Interviewer: The target is a thioredoxin family protein from Acinetobacter: MSEITVLTLDNFSSAIRGEDHLDEQIAIIFFSASWCQPCKNMKLVFQKAVENMSGSKVNFGIVDIAQSPNLAQQYGIKSVPSIAIFKASELVKVIAGETTFSHLMDEFKQVFNEVR

The starting nanobody, numbered sequentially along its chain, is: QVQLQESGGGLVQPGGSLRLSCAASGSIGRIAVMGWYRQTPGNQRELVATISSDGITDYADSLKGRFTISRENAENTVYLQMNSLKPEDTAIYYCKYFVYKTPGLIDFYWGQGTQVTVSS

In silico complex, binder last:
């Protein structure tokens, strides 16, 4: 099963940079809160998407914005649930709100094909 | 535009008490959670307590028993009662409201902060 890493300020930079500091490292980060019902629904969608990307070189993470409020502020995340996509340590897309598995996978494919 | 304003901070001696309040100006939608955070010198903001619209509370483990969060539903106001204050409680205290924008999306807003200083 693909692993989703719990991220805080201590390990966030490493997650978006990658183990080897690859120029094209993609990280996909789910910003969530444990009490948030739309976030619980979206977590199931996110987990399914992660499983469908088994074997990819994408880092997957989750941030609890109640416990780690500084990360959301640092990257301009103003709502939950949110999926933030980084390439080469740069934020390239934010998908805000609850959405479907199909839509989420379409968004990921666009990022893989067209991110600069 | 929602604006949050804290009040009730100030200087207090060790062992003393303070009550913080936070109120929203402007039209604020359906509130999911209200909370208090603090930032001690040299550190990041940390959770103090949250309270849901149903009154369910959650506290940072280190603060249980000394701090009590409460809310006034009619006025969309959140309070933090701080008792038995210690020098290490010296911090800027921020309120934070989590508000539904749509059924599938929750926005959050920070207050401007209020200073609490505990010293003899």
């Amino acid at each position: 099963m693909s692993e989703i890493t719990v991220l805080t300020l201590d390990n966030f930079s490493s997650a978006i940079r990658g183990e080897d500091h690859l120029d094209e490292q993609i990280a996909i980060i789910f910003f969530s809160a444990s009490w948030c019902q739309p976030c619980k629904n979206m977590k199931l969608v996110f987990q399914k998407a992660v499983e469908n990307m088994s074997g990819s070189k994408v880092n997957f993470g989750i941030v609890d914005i109640a416990q780690s409020p500084n990360l959301a502020q640092q990257y301009g995340i103003k709502s939950v649930p949110s999926i933030a996509i980084f390439k080469a340590s740069e934020l390239v897309k934010v998908i805000a709100g609850e959405t479907t598995f199909s839509h989420l996978m379409d968004e990921f494919k666009q990022v893989f094909n067209e991110v600069r | 535009q929602v604006q949050l304003q804290e009040s009730g901070g100030g200087l207090v001696q060790p062992g003393g008490s303070l009550r913080l309040s936070c109120a929203a100006s402007g039209s604020i939608g359906r509130i999911a959670v209200m909370g208090w955070y603090r930032q001690t010198p040299g550190n990041q903001r940390e959770l103090v307590a949250t309270i849901s619209s149903d009154g369910i509370t959650d506290y940072a483990d280190s603060l249980k028993g000394r701090f009590t969060i409460s809310r006034e539903n009619a006025e969309n106001t959140v309070y933090l009662q701080m008792n038995s204050l210690k020098p290490e409680d010296t911090a800027i205290y921020y309120c934070k409201y989590f508000v539904y924008k749509t059924p599938g999306l929750i926005d959050f807003y920070w207050g401007q902060g209020t200073q609490v200083t505990v010293s003899s």

Designer: All structures and binding outcomes here are computational predictions, and none has been measured.

Interviewer: Is there any binding benefit from F98M?

Designer: None. It's a large predicted liability. F98, in the binder's CDR3 loop, rests against target W35 and I65, and with methionine no reliable pose emerges. A flexible chain may be a poor substitute for a flat ring here.

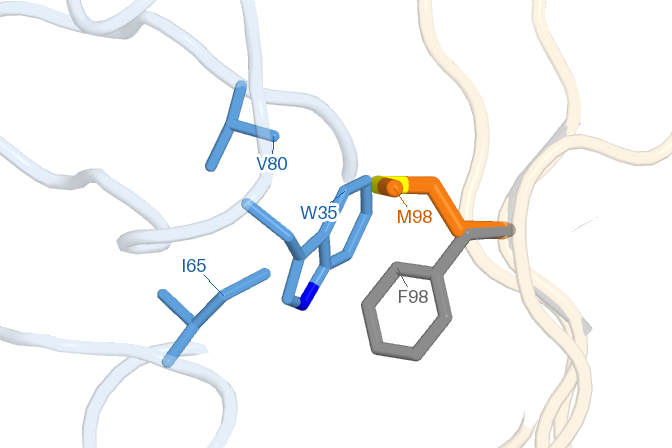
F98M laid onto the earlier pose near W35, I65 and V80, with the old side chain gray, the new orange and target residues blue. Throughout, dashed lines are the polar contacts of just the one model drawn; the discussion ignores those that don't recur across predictions.

Interviewer: Does G104P+L105M, also in CDR3, disrupt association with the target?

Designer: Yes, severely, in the prediction. G104 makes a backbone hydrogen bond with target E98, and L105 lies against target S79, A96 and G97. The variant has no dependable pose. Proline restricts the backbone and lacks an amide hydrogen, but either mutation could be responsible.

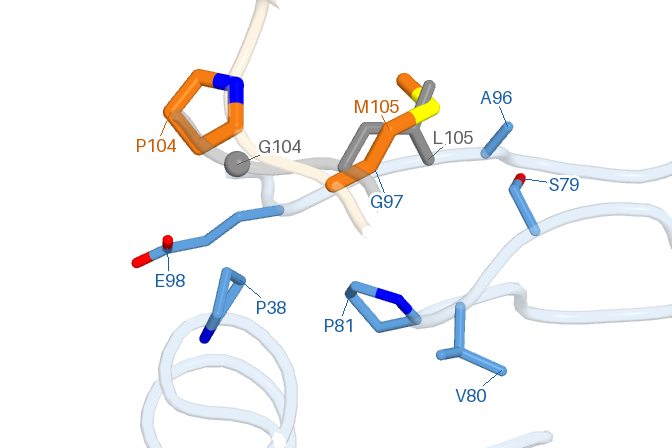
G104P+L105M with target S79, A96, G97 and E98.

Interviewer: Is binding diminished in the F98Y+K101R variant?

Designer: No, predicted binding is enhanced, and this becomes the running best. Tyrosine keeps the ring against target W35 and I65 while adding a hydroxyl. Binder position 101 has no steady target contact with either side chain, so the contacts don't explain the gain.

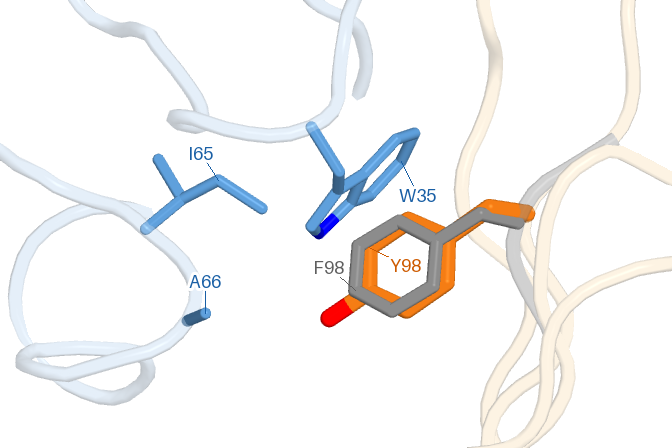
F98Y with target W35, I65 and A66.

Interviewer: Does G104R+L105I bring any benefit?

Designer: No predicted benefit, no harm, so the running best stands. R104 keeps the backbone bond and adds packing against target E98. I105 reaches only target G97, and binder I106 stops packing against target V80. The gains and losses may offset each other.

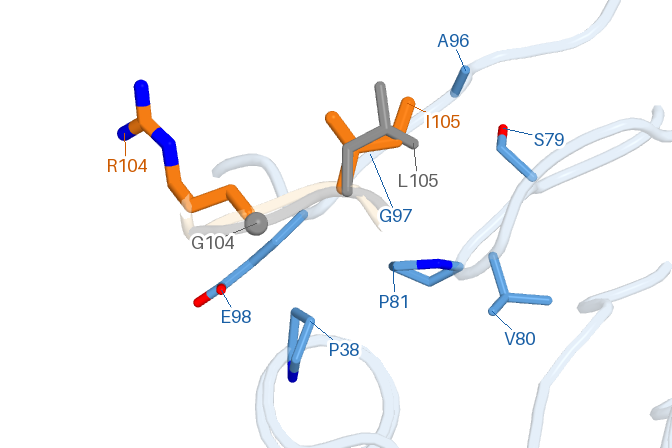
G104R+L105I with target S79, V80, A96, G97 and E98.

Interviewer: Does P103V+G104A disrupt association?

Designer: No, modelled association is essentially unaffected, and neither mutation is kept. Valine, like proline, only grazes target P38, and alanine preserves the backbone bond with target E98.

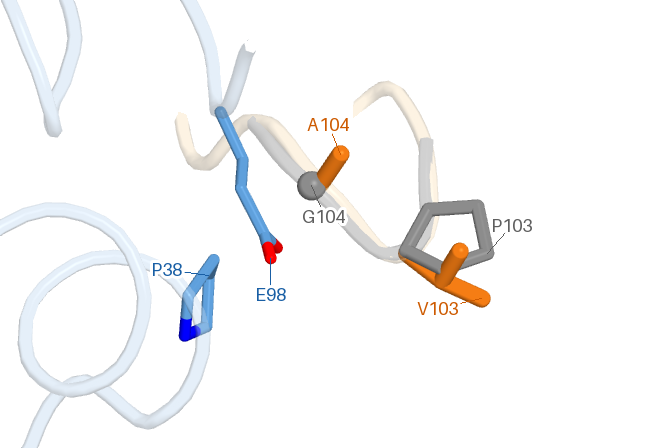
P103V+G104A with target P38 and E98.

Interviewer: Is binding diminished by V33G, in CDR1?

Designer: No, it's predicted to improve, giving a new running best. Valine leans on target W35, whereas glycine has no steady contact, and binder I106 loses its W35 contact too. Lost contacts don't explain a gain, though removing the side chain might let the loops settle more comfortably.

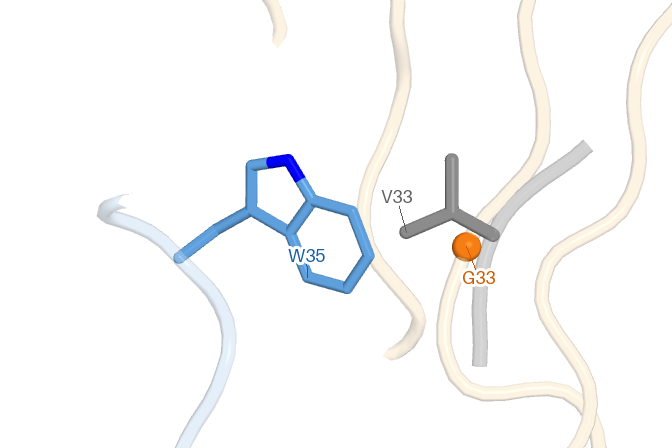
V33G with target W35.

Interviewer: Is anything gained from D107N, back in CDR3?

Designer: No gain or harm is predicted, and it isn't carried forward. Both side chains merely brush target K78 and S79, so the negative charge seems dispensable. Elsewhere, binder D58 gains a hydrogen bond to target Q67.

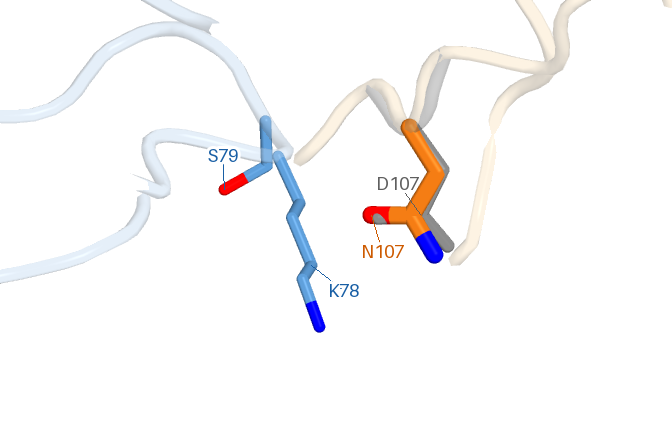
D107N with target K78 and S79.

Interviewer: Does D107M+F108W disrupt association?

Designer: No, computed association is promoted, and both mutations join the running best. M107 remains peripheral. F108 sits against target I65, K78, S79 and V80. Tryptophan keeps that packing and reaches target I77, although the backbone bond with K78 drops out. The larger ring plausibly fills this partly hydrophobic patch better, but the step doesn't separate the mutations.

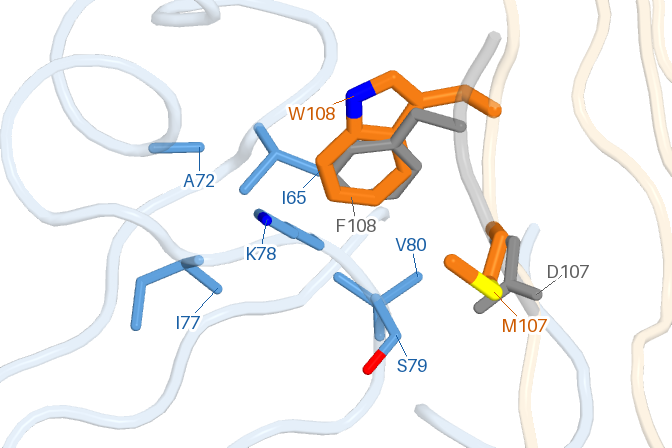
D107M+F108W with target I65, I77, K78, S79 and V80.

Interviewer: Is binding diminished in the L105I+W108F variant?

Designer: Yes, predicted binding falls, so the running best stays. The smaller ring gives up target I77, and I105 loses target S79 and A96. Binder M107 now packs against target K78, while binder Q44 loses its hydrogen bond to target N70. Thinner packing may be the cost.

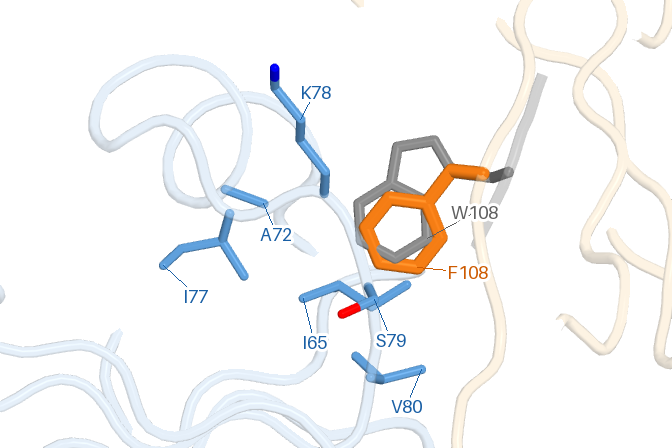
W108F with target I65, I77, K78, S79 and V80.

Interviewer: Is there any benefit from G104R+I106T?

Designer: None. The pair is a large predicted liability. I106 nestles against target C36, P38 and V80. Threonine retains the V80 packing and backbone bond but loses the others, despite new contacts from R104 to target E98 and from binder A32 to target W35. Since R104 was tolerated earlier, I suspect the smaller, more polar threonine.

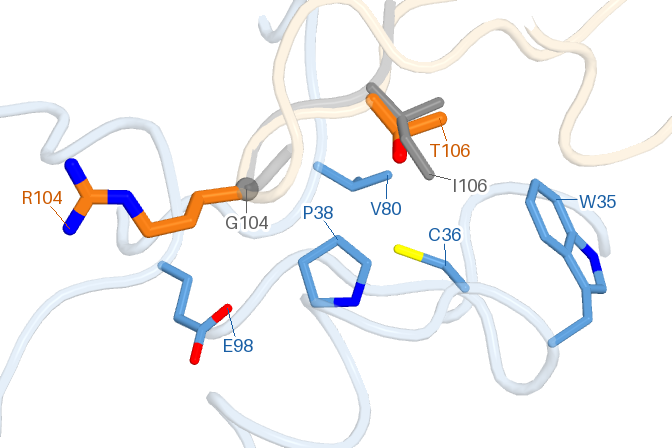
G104R+I106T with target C36, P38, V80 and E98.

Interviewer: Does Y98F+P103L disrupt association?

Designer: Yes, modelled association weakens. F98 keeps target W35 and I65 and adds A66, while L103 skims target G97 and E98 instead of P38. Binder A32 and S52 gain target W35, and W108 gains target A72. However, G104 loses its backbone bond and I106 loses target P38. That suggests a shifted loop, with neither mutation clearly to blame.

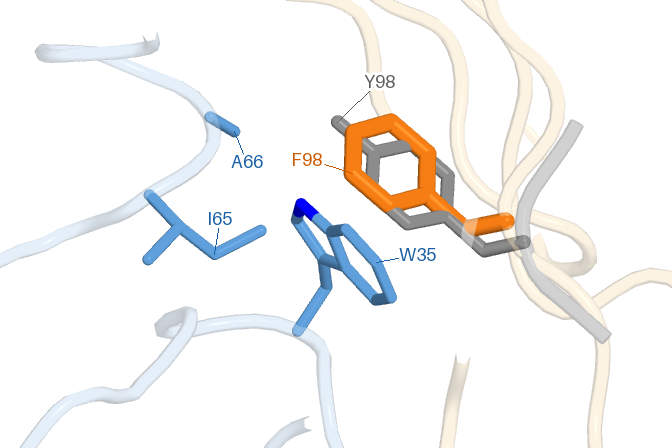
Y98F with target W35, I65 and A66.

Interviewer: Is binding diminished by L105I alone?

Designer: No, predicted binding is about the same, and leucine stays. Isoleucine again touches only target G97, so the S79 and A96 contacts seem expendable. This points to W108F as the likelier cause of the drop with L105I+W108F.

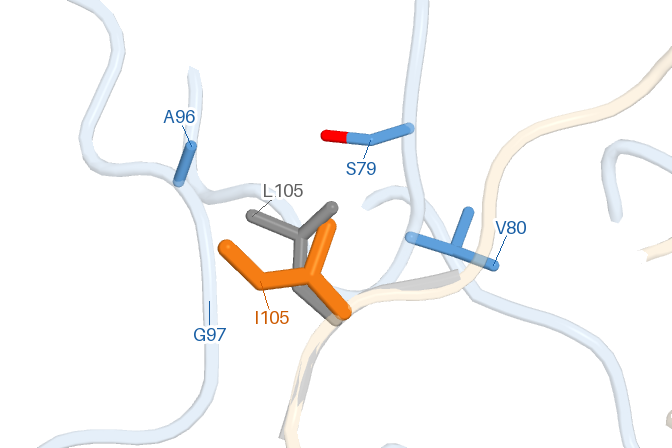
L105I with target S79, A96 and G97.

Interviewer: Does L105F+I106Y offer any benefit?

Designer: None. Predicted binding is far worse, with no reliable pose. Rings replace the aliphatic side chains that lie against target S79, A96 and G97 and against C36, P38 and V80. They may be too bulky, though either could be at fault.

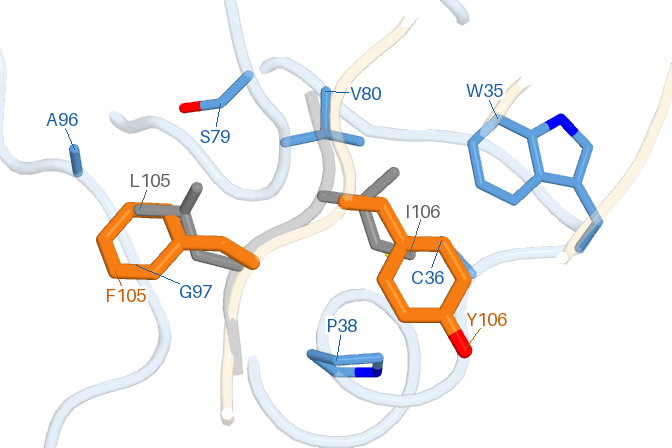
L105F+I106Y with target C36, P38, S79, V80, A96 and G97.

Interviewer: Does W108Q disrupt association?

Designer: Yes, it's predicted to. Glutamine hydrogen-bonds to the backbone of target I77, regains the backbone bond with K78 and packs only against K78. Binder K96 also bonds to the backbone of target I65, and M107 meets target K78. These polar gains apparently can't replace the ring's broad coverage.

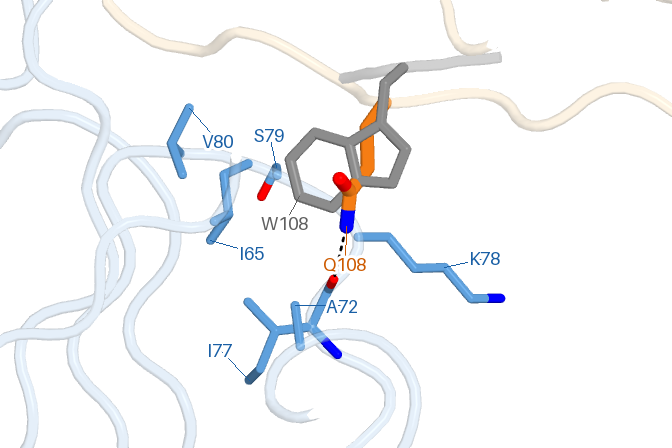
W108Q with target I65, I77, K78, S79 and V80.

Interviewer: Is binding diminished in the L105I+W108T variant?

Designer: Yes, computed binding is diminished. Threonine hydrogen-bonds to the backbone of target K78 but loses all of tryptophan's packing. I105 keeps only target G97, and M107 gains K78. Because L105I alone is neutral, the missing ring is the likely cause.

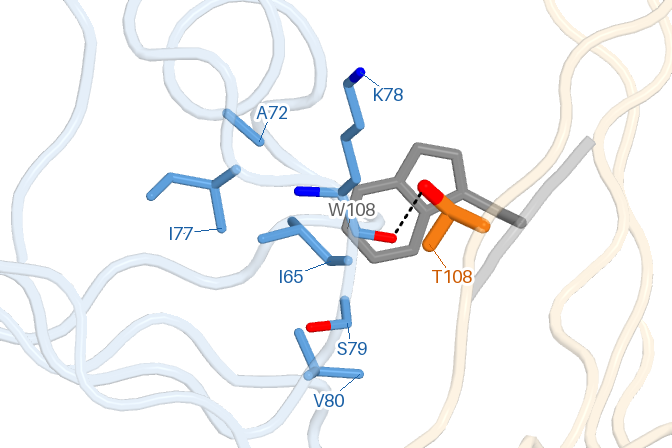
W108T with target I65, I77, K78, S79 and V80.

Interviewer: Is there any benefit from I106D?

Designer: None. It's a large predicted liability, leaving no trustworthy pose. Aspartate would put a charge against the nonpolar target residues C36, P38 and V80, where shedding its water is probably costly.

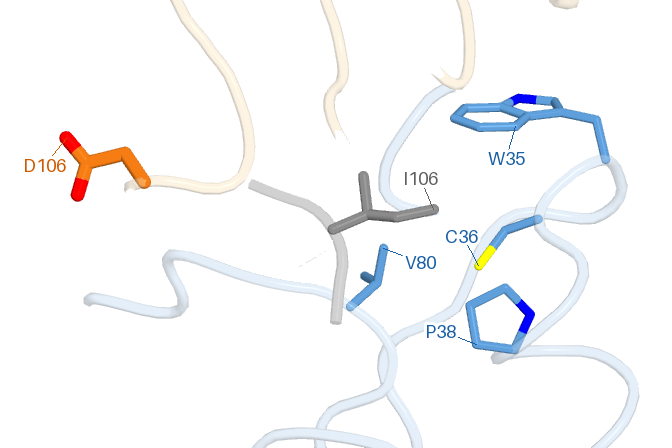
I106D laid onto the earlier pose near target W35, C36, P38 and V80.

Interviewer: Does G104Q disrupt association?

Designer: No, predicted association is unaffected, and glycine stays. Glutamine keeps the backbone bond with target E98 and adds packing against it. As with alanine and arginine, the backbone seems to matter more than the side chain.

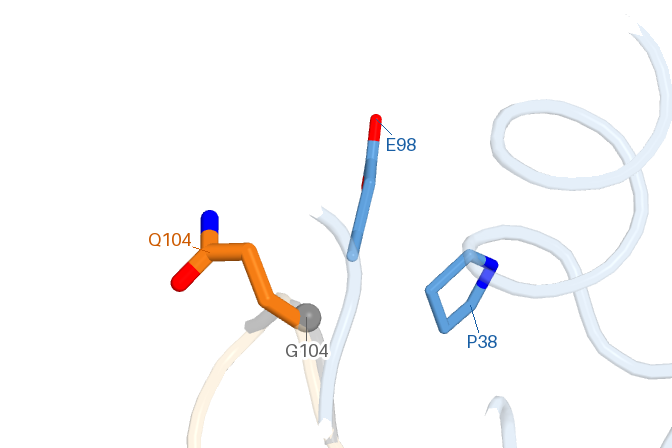
G104Q with target P38 and E98.

Interviewer: Which design comes out best overall?

Designer: The one carrying V33G+F98Y+K101R+D107M+F108W. It has a confidently modelled interface and is predicted to bind far better than the start: QVQLQESGGGLVQPGGSLRLSCAASGSIGRIAGMGWYRQTPGNQRELVATISSDGITDYADSLKGRFTISRENAENTVYLQMNSLKPEDTAIYYCKYYVYRTPGLIMWYWGQGTQVTVSS

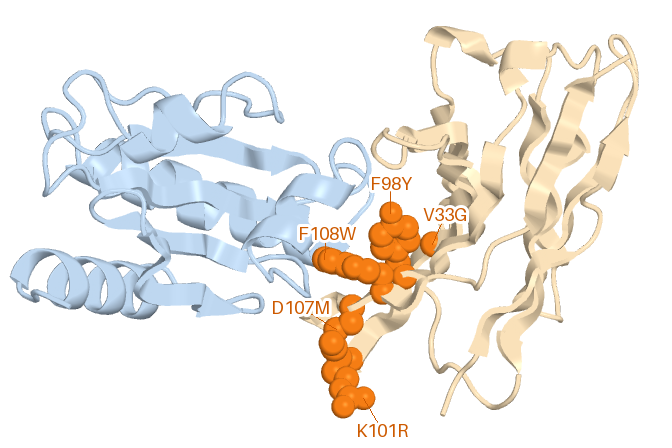
The final complex, with the target pale blue, the binder pale orange and side chains that differ from the start as orange spheres.

Interviewer: What does this target want from a binder?

Designer: The predictions favor a CDR3 that combines hydrophobic packing with backbone hydrogen bonds. They prefer an aromatic ring at binder position 98 against target W35 and I65, isoleucine at 106 against target C36, P38 and V80, and tryptophan at 108 across target I65 and I77 through V80. Backbone bonds run from binder 104 to target E98 and from 106 to target V80. Leucine or isoleucine suits 105, glycine is preferred to valine at 33, and 104 and 107 accept several side chains.

Other contacts go untested by mutation: binder Y37 with target A66 and P69, Q44 with target N70, D58 with target Q67, Y100 with target P38, and W110 with target P69.

The predictions argue against methionine at 98, polar or charged residues at 106, and smaller side chains at 108. Proline at 104 and rings at 105 or 106 are also suspect, though they appear only in paired mutations.